User: The target is a GntR family transcriptional regulator from Acidobacteriaceae, possibly a single domain of it.

Target sequence: MTHSLNKRKETVAIDCTMDRESFVPLYLQIKSWLLSKIEAGQLSQGDVIPSETQFTSALRVSRGTVRQALFELRLEGYLVRKKGLGTFIGLSDSNMLRDSRC

Starting nanobody, numbered sequentially: QVQLQQSGGGLVQAGGSLRLSCAASGRTSSIKTTGWFRQAPGKEREFVGGINLSDGSTTYADSVRGRFTISRDDAKATVYLQMNSLKPEDTAVYYCATSYLSVVGRIPGLYHIWGQGTQVTVSS

This is the structural model for those sequences.
Amino acid sequence: MTHSLNKRKETVAIDCTMDRESFVPLYLQIKSWLLSKIEAGQLSQGDVIPSETQFTSALRVSRGTVRQALFELRLEGYLVRKKGLGTFIGLSDSNMLRDSRC
Amino acid sequence: QVQLQQSGGGLVQAGGSLRLSCAASGRTSSIKTTGWFRQAPGKEREFVGGINLSDGSTTYADSVRGRFTISRDDAKATVYLQMNSLKPEDTAVYYCATSYLSVVGRIPGLYHIWGQGTQVTVSS
């Protein structure tokens, strides 16, 4: 039964806290957290990521900070926004270890 | 702020060896990992190997395992990539990159400061 070929995992829980004492900007901390989930296999091609509201609520950061992180990840080819459906891990298959085009 | 200066590289025959250097300056105590990546013409940047600077553990891509070795000199804030048994397919621009995270990752986006790159050319 291959009905699951179209199935997406539930999005990951936001299980990090922002290190506000660090010199690393908050938007980079968010980028790095998401990329770490991809690296660990907890987010894969086609998975939906947490919404902007979920990030701002969980991390107590501005919407602008979240938007900057997600925008940069989209430009770098790690994320795709699908209008009305959310933001997803990019369209590259097993090449998530590369800086691939969307 | 951290700056990286790469050195080494050049032209070598297949079967030969080269050692690349990645010297960090500035706020070097903030560096937790150093990774090596390479990019051949027309291809995407790929992970070669990396070192966790807190415990010295190393990770390598399968294509270079057993041929490449990462080492370090903490006094000089320098990481080395020793490349042995070089093959024509190792021809690429090699980049070192550092991360403020203590995880050696294979995704380029996990690295925050990048070296300028150095060309390695392996002739058959």

Expert: Every structure and effect on binding described here comes from computation, not experiment.

User: Is the G105Y variant predicted to bind better than the starting design?

Expert: No, it is predicted to do far worse. The binder's Gly105, in the CDR3 loop, only grazes the target's Glu39, and tyrosine there leaves no reliable model of the complex. The loop may lack room for a ring, or need a backbone shape that glycine adopts easily.

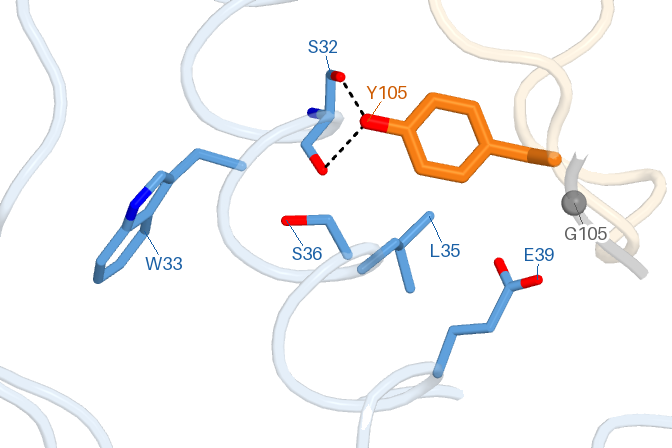
G105Y near the target's Ser32, Ser36 and Glu39, with the old side chain gray, the new one orange and target residues blue. Only one of the repeated predictions is pictured each time, with dashes for its possible hydrogen bonds; the text goes by what most predictions agree on, which may be fewer bonds.

User: How does L101F rank against the baseline?

Expert: The variant appears far stronger in the predictions and becomes the baseline. Leucine at this CDR3 position rests against the target's Ser32. Phenylalanine also reaches Val24 and Gln29 as the binder repositions, so its broad ring probably covers surface that leucine leaves exposed.

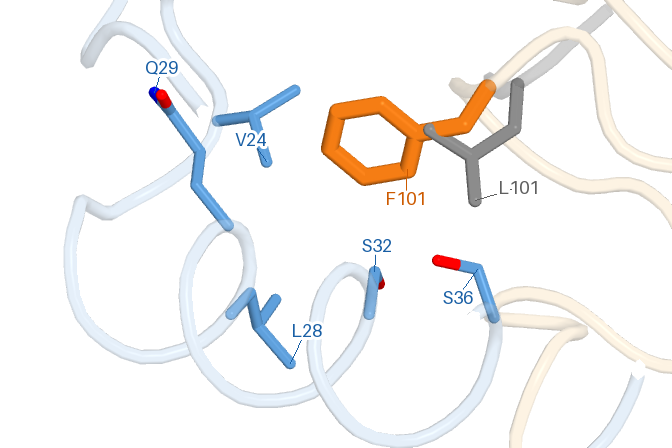
L101F with the target's Val24, Leu28, Gln29, Ser32 and Ser36.

User: What would you expect from Y100L?

Expert: Expect much weaker binding. The binder's Tyr100 lies against Phe23 and Val24 in a target loop, and with leucine no dependable binding arrangement emerges. Leucine is hydrophobic too, so the ring's size and flat face may be what matters.

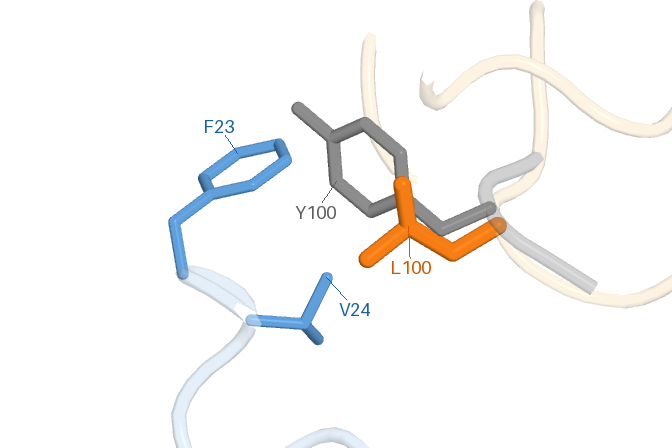
Y100L overlaid on the baseline structure, beside the target's Phe23 and Val24.

User: Does G105I outperform the baseline in the predictions?

Expert: No, it falls far short. Glycine's light touch on the target's Glu39 gives way to a complex that cannot be modelled with confidence. Isoleucine branches close to the backbone and, like tyrosine, may crowd or distort the loop.

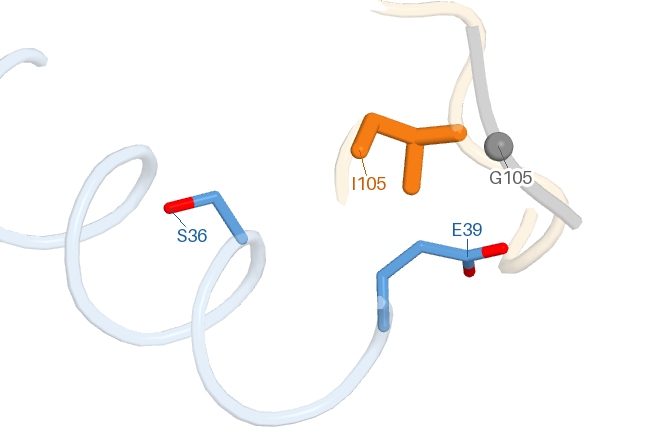
G105I overlaid on the baseline structure, near the target's Ser36 and Glu39.

User: Which is predicted to bind more strongly, P108Q or the baseline?

Expert: The variant looks stronger, so Gln108 is carried forward alongside Phe101. Proline and glutamine both just brush the target's Tyr78. However, the binder settles differently, and its Arg106 gains a salt bridge to the target's Glu39 and contact with Leu97. The benefit is probably indirect, with CDR3 rearranging once proline's constraint is gone.

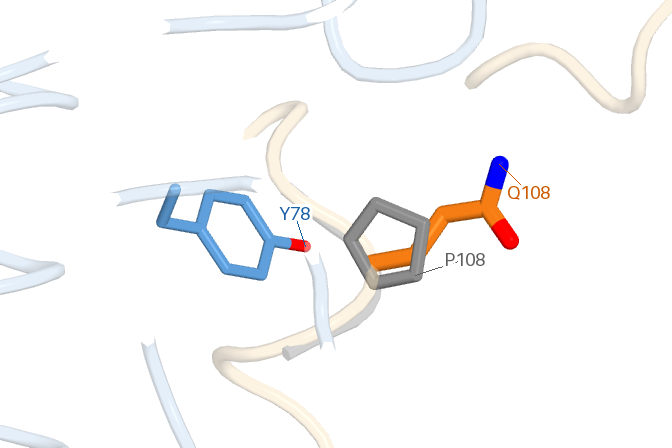
P108Q beside the target's Tyr78.

User: What should happen with I107L?

Expert: Expect roughly unchanged binding, so Ile107 stays. Either side chain nestles among the target's Ile38, Glu39, Tyr78 and Leu97, and the backbone hydrogen bond to Glu39 persists. This largely hydrophobic patch seems to accept either branching pattern.

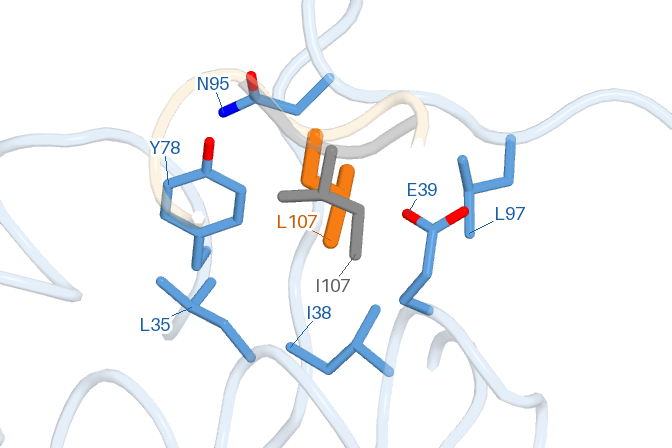
I107L among the target's Leu35, Ile38, Glu39, Tyr78, Asn95 and Leu97.

User: Is Q108G a predicted improvement on the baseline?

Expert: No, it underperforms. Glycine keeps the faint contact with the target's Tyr78 and skims Asp99, but the binder moves, and its Arg106 loses both the Glu39 salt bridge and the Leu97 contact. Removing proline is apparently not enough, and glycine may leave the loop too loose.

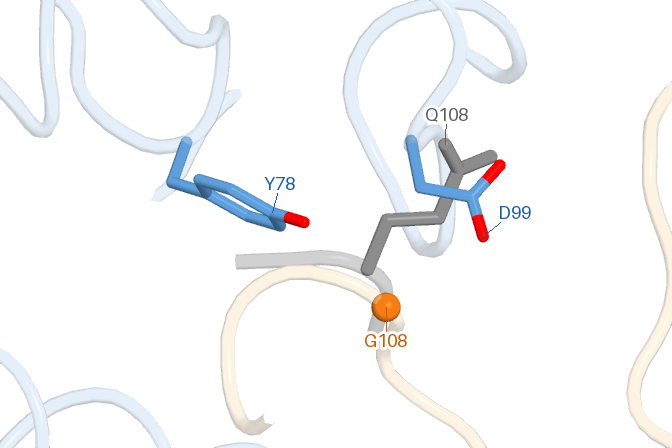
Q108G with the target's Tyr78 and Asp99.

User: Where does G109A stand relative to the baseline?

Expert: The baseline is predicted to bind far more strongly. The binder's Gly109 makes a backbone hydrogen bond to the target's Tyr78. Alanine presses against Leu35 and Tyr78 instead, the binder shifts, and that bond disappears. Even a methyl group seems to prevent the close approach it requires.

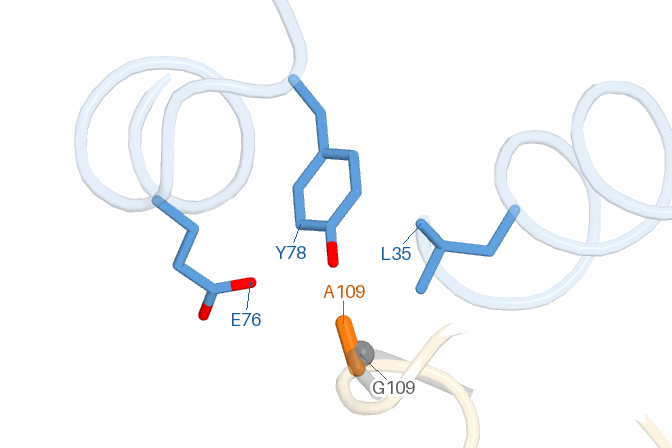
G109A near the target's Leu35, Glu76 and Tyr78.

User: What would you expect from F101L, now that Gln108 is present?

Expert: Expect much weaker binding. Leucine retains the target's Ser32 but gives up Val24 and Gln29. As the binder moves, its Val103 leaves the target's Ser36 and its Arg106 loses the salt bridge to Glu39. The ring seems to help seat the rest of CDR3.

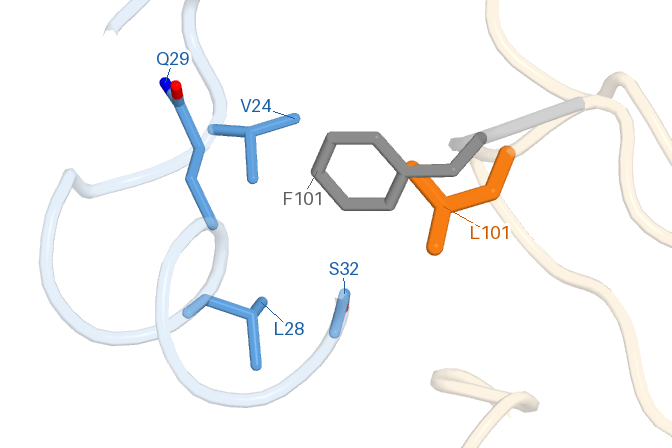
F101L with the target's Val24, Leu28, Gln29 and Ser32.

User: Does I107A beat the baseline in predicted binding?

Expert: No, it does far worse. Isoleucine fills the space by the target's Ile38, Glu39, Tyr78 and Leu97, whereas alanine yields no trustworthy complex. Since leucine is tolerated, the likely problem is lost hydrophobic bulk.

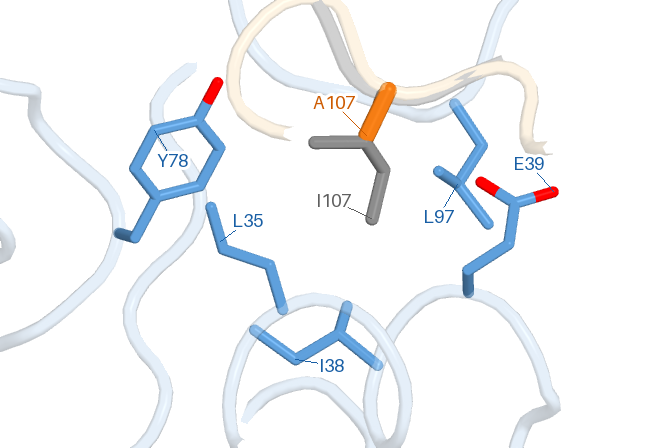
I107A overlaid on the baseline structure, among the target's Leu35, Ile38, Glu39, Tyr78 and Leu97.

User: How do G105L and the baseline compare?

Expert: The baseline is far stronger in the predictions. Where glycine sits lightly against the target's Glu39, leucine leaves the binder's placement unresolved. Leucine branches farther out than isoleucine, so branching next to the backbone cannot be the whole explanation.

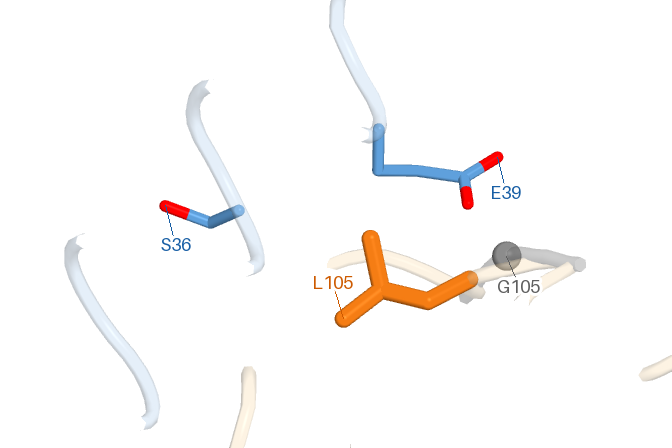
G105L overlaid on the baseline structure, near the target's Ser36 and Glu39.

User: What is the likely effect of H112N?

Expert: Expect stronger binding, and this variant becomes the baseline. The binder's His112, late in CDR3, leans on the target's Leu28 and hydrogen-bonds to Ser32. The smaller asparagine loses that bond and only grazes Leu28, so its own contacts do not explain the gain.

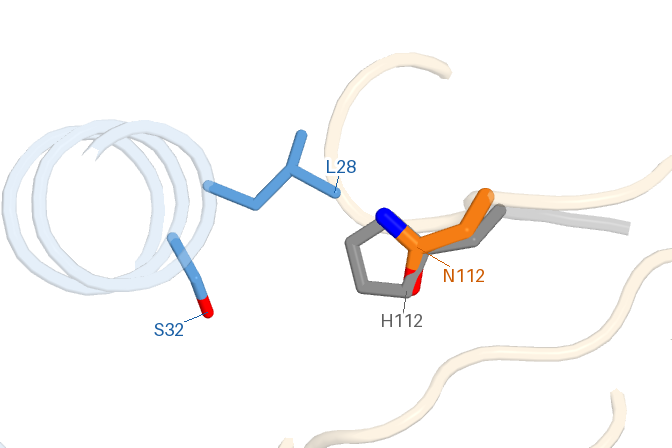
H112N beside the target's Leu28 and Ser32.

User: With Asn112 in place, is F101L predicted to outperform the baseline?

Expert: No, it is far weaker. In this baseline, the binder's Phe101 spans the target's Val24, Leu28, Gln29 and Ser32. Leucine keeps only Ser32, and the binder's Val103 again parts from Ser36. The preference for the ring holds in each background tried.

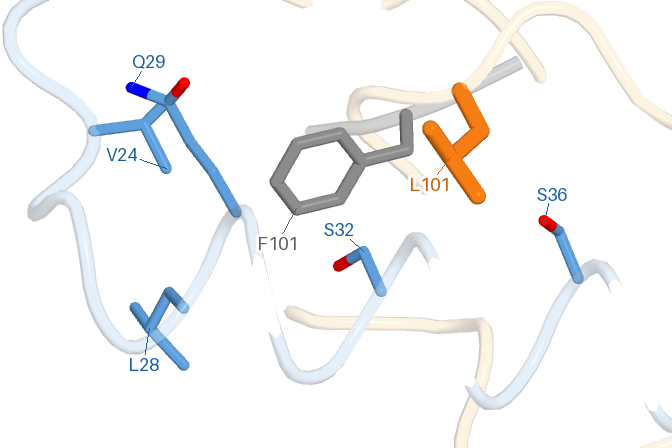
F101L with the target's Val24, Leu28, Gln29, Ser32 and Ser36.

User: Which ranks higher, V104A or the baseline?

Expert: The baseline is predicted to bind much more strongly. Valine and alanine at this CDR3 position both make only marginal contact with the target's Glu39, which leaves the drop unexplained. Valine might support the loop's own shape.

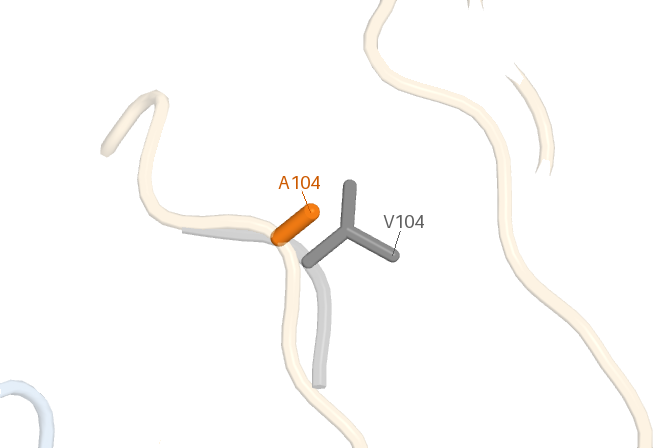
V104A, with no target residue close enough to be drawn.

User: What would you expect from Q108W?

Expert: Expect weaker binding. Glutamine lightly touches the target's Tyr78 and Ser94, while tryptophan lies against Met96 and Leu97. The binder shifts, and its Ile107 loses contact with Leu97. The large ring may gain its contacts at the expense of a more useful neighbor.

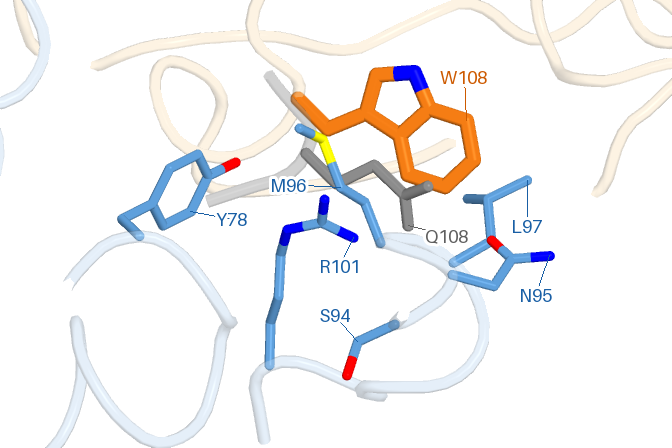
Q108W among the target's Tyr78, Ser94, Asn95, Met96, Leu97 and Arg101.

User: Does L110W come out ahead of the baseline?

Expert: No, its predicted binding is far poorer. The binder's Leu110 sits against the target's Leu35 and Glu39. Tryptophan contacts Ser32, Leu35 and Ser36 and hydrogen-bonds to Glu39, while the binder's Gln108 gains a backbone hydrogen bond to Tyr78. But the binder is displaced: its Ser30 and Tyr100 leave the target's Phe23, and its Val103 leaves Ser36. The extra bulk probably levers those parts away.

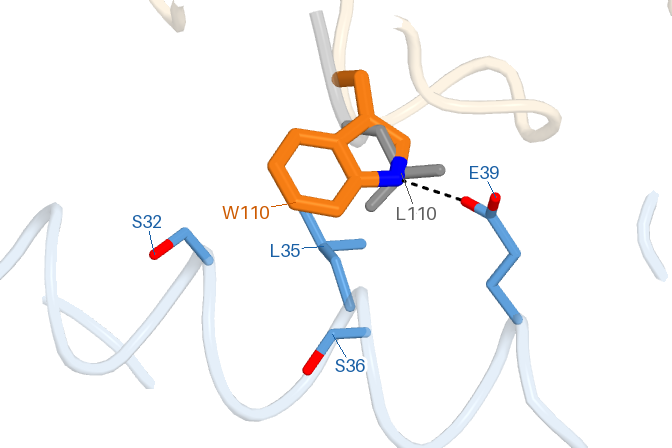
L110W with the target's Ser32, Leu35, Ser36 and Glu39.

User: How does G105K rank against the baseline?

Expert: The baseline is predicted to be far stronger. Glycine borders the target's Glu39, which a positive lysine could in principle attract, yet no credible complex emerges. Aromatic, aliphatic and charged replacements all fare alike, suggesting a limit set by space or backbone geometry.

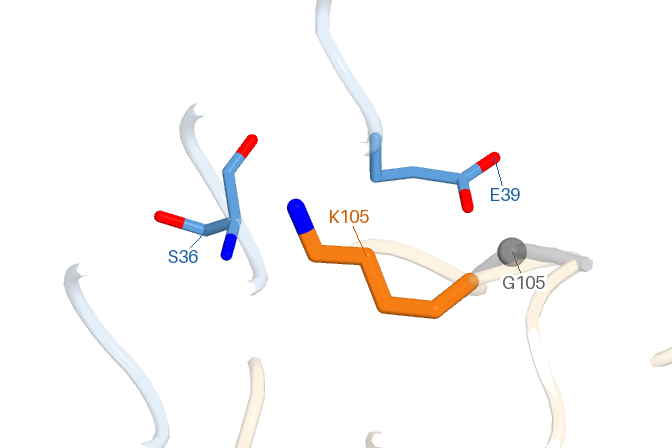
G105K overlaid on the baseline structure, near the target's Ser36 and Glu39.

User: Which design is best overall?

Expert: The one carrying L101F, P108Q and H112N. It is predicted to bind far better than the starting design, and its interface is modelled with confidence.

Final sequence: QVQLQQSGGGLVQAGGSLRLSCAASGRTSSIKTTGWFRQAPGKEREFVGGINLSDGSTTYADSVRGRFTISRDDAKATVYLQMNSLKPEDTAVYYCATSYFSVVGRIQGLYNIWGQGTQVTVSS

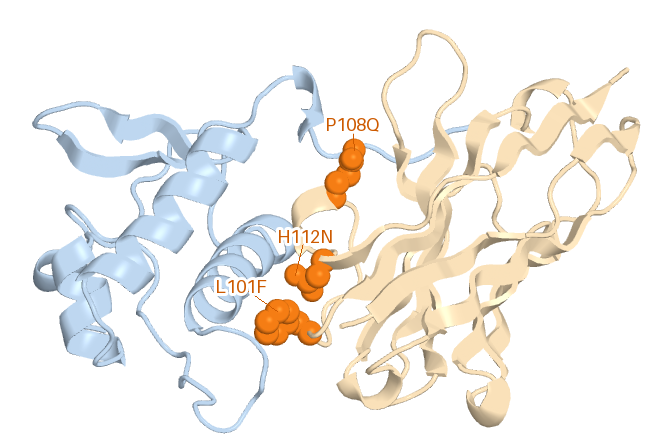
The final complex, with the target pale blue, the binder pale orange and side chains that differ from the start as orange spheres.

User: What does this target want from a binder?

Expert: The predictions favor a CDR3 that combines aromatic rings, fitted hydrophobic side chains and close backbone contacts. The binder's Tyr100 and Phe101 cover the target's Phe23, Val24 and the helix around Leu28 to Ser32. Isoleucine or leucine at binder position 107 fills the patch by Ile38, Tyr78 and Leu97, while Leu110 fits against Leu35 and Glu39. The backbones of the binder's Arg106 and Ile107 hydrogen-bond to the target's Glu39, and that of Gly109 to Tyr78.

The binder's Val104, Gln108 and Asn112 are also preferred, though their direct contacts explain little. In the final model, its Arg27 and Ser30 in CDR1 touch the target's Phe23, and its framework meets the target's tail from Arg98 to Cys102, but no mutation tests those contacts.

The predictions argue against replacing the binder's Gly105 or Gly109, although only large residues are tried at 105 and only alanine at 109. They also disfavor leucine at 100 or 101, alanine at 104 or 107, glycine at 108 and tryptophan at 108 or 110. Added contacts appear to help only when the rest of the loop stays well seated.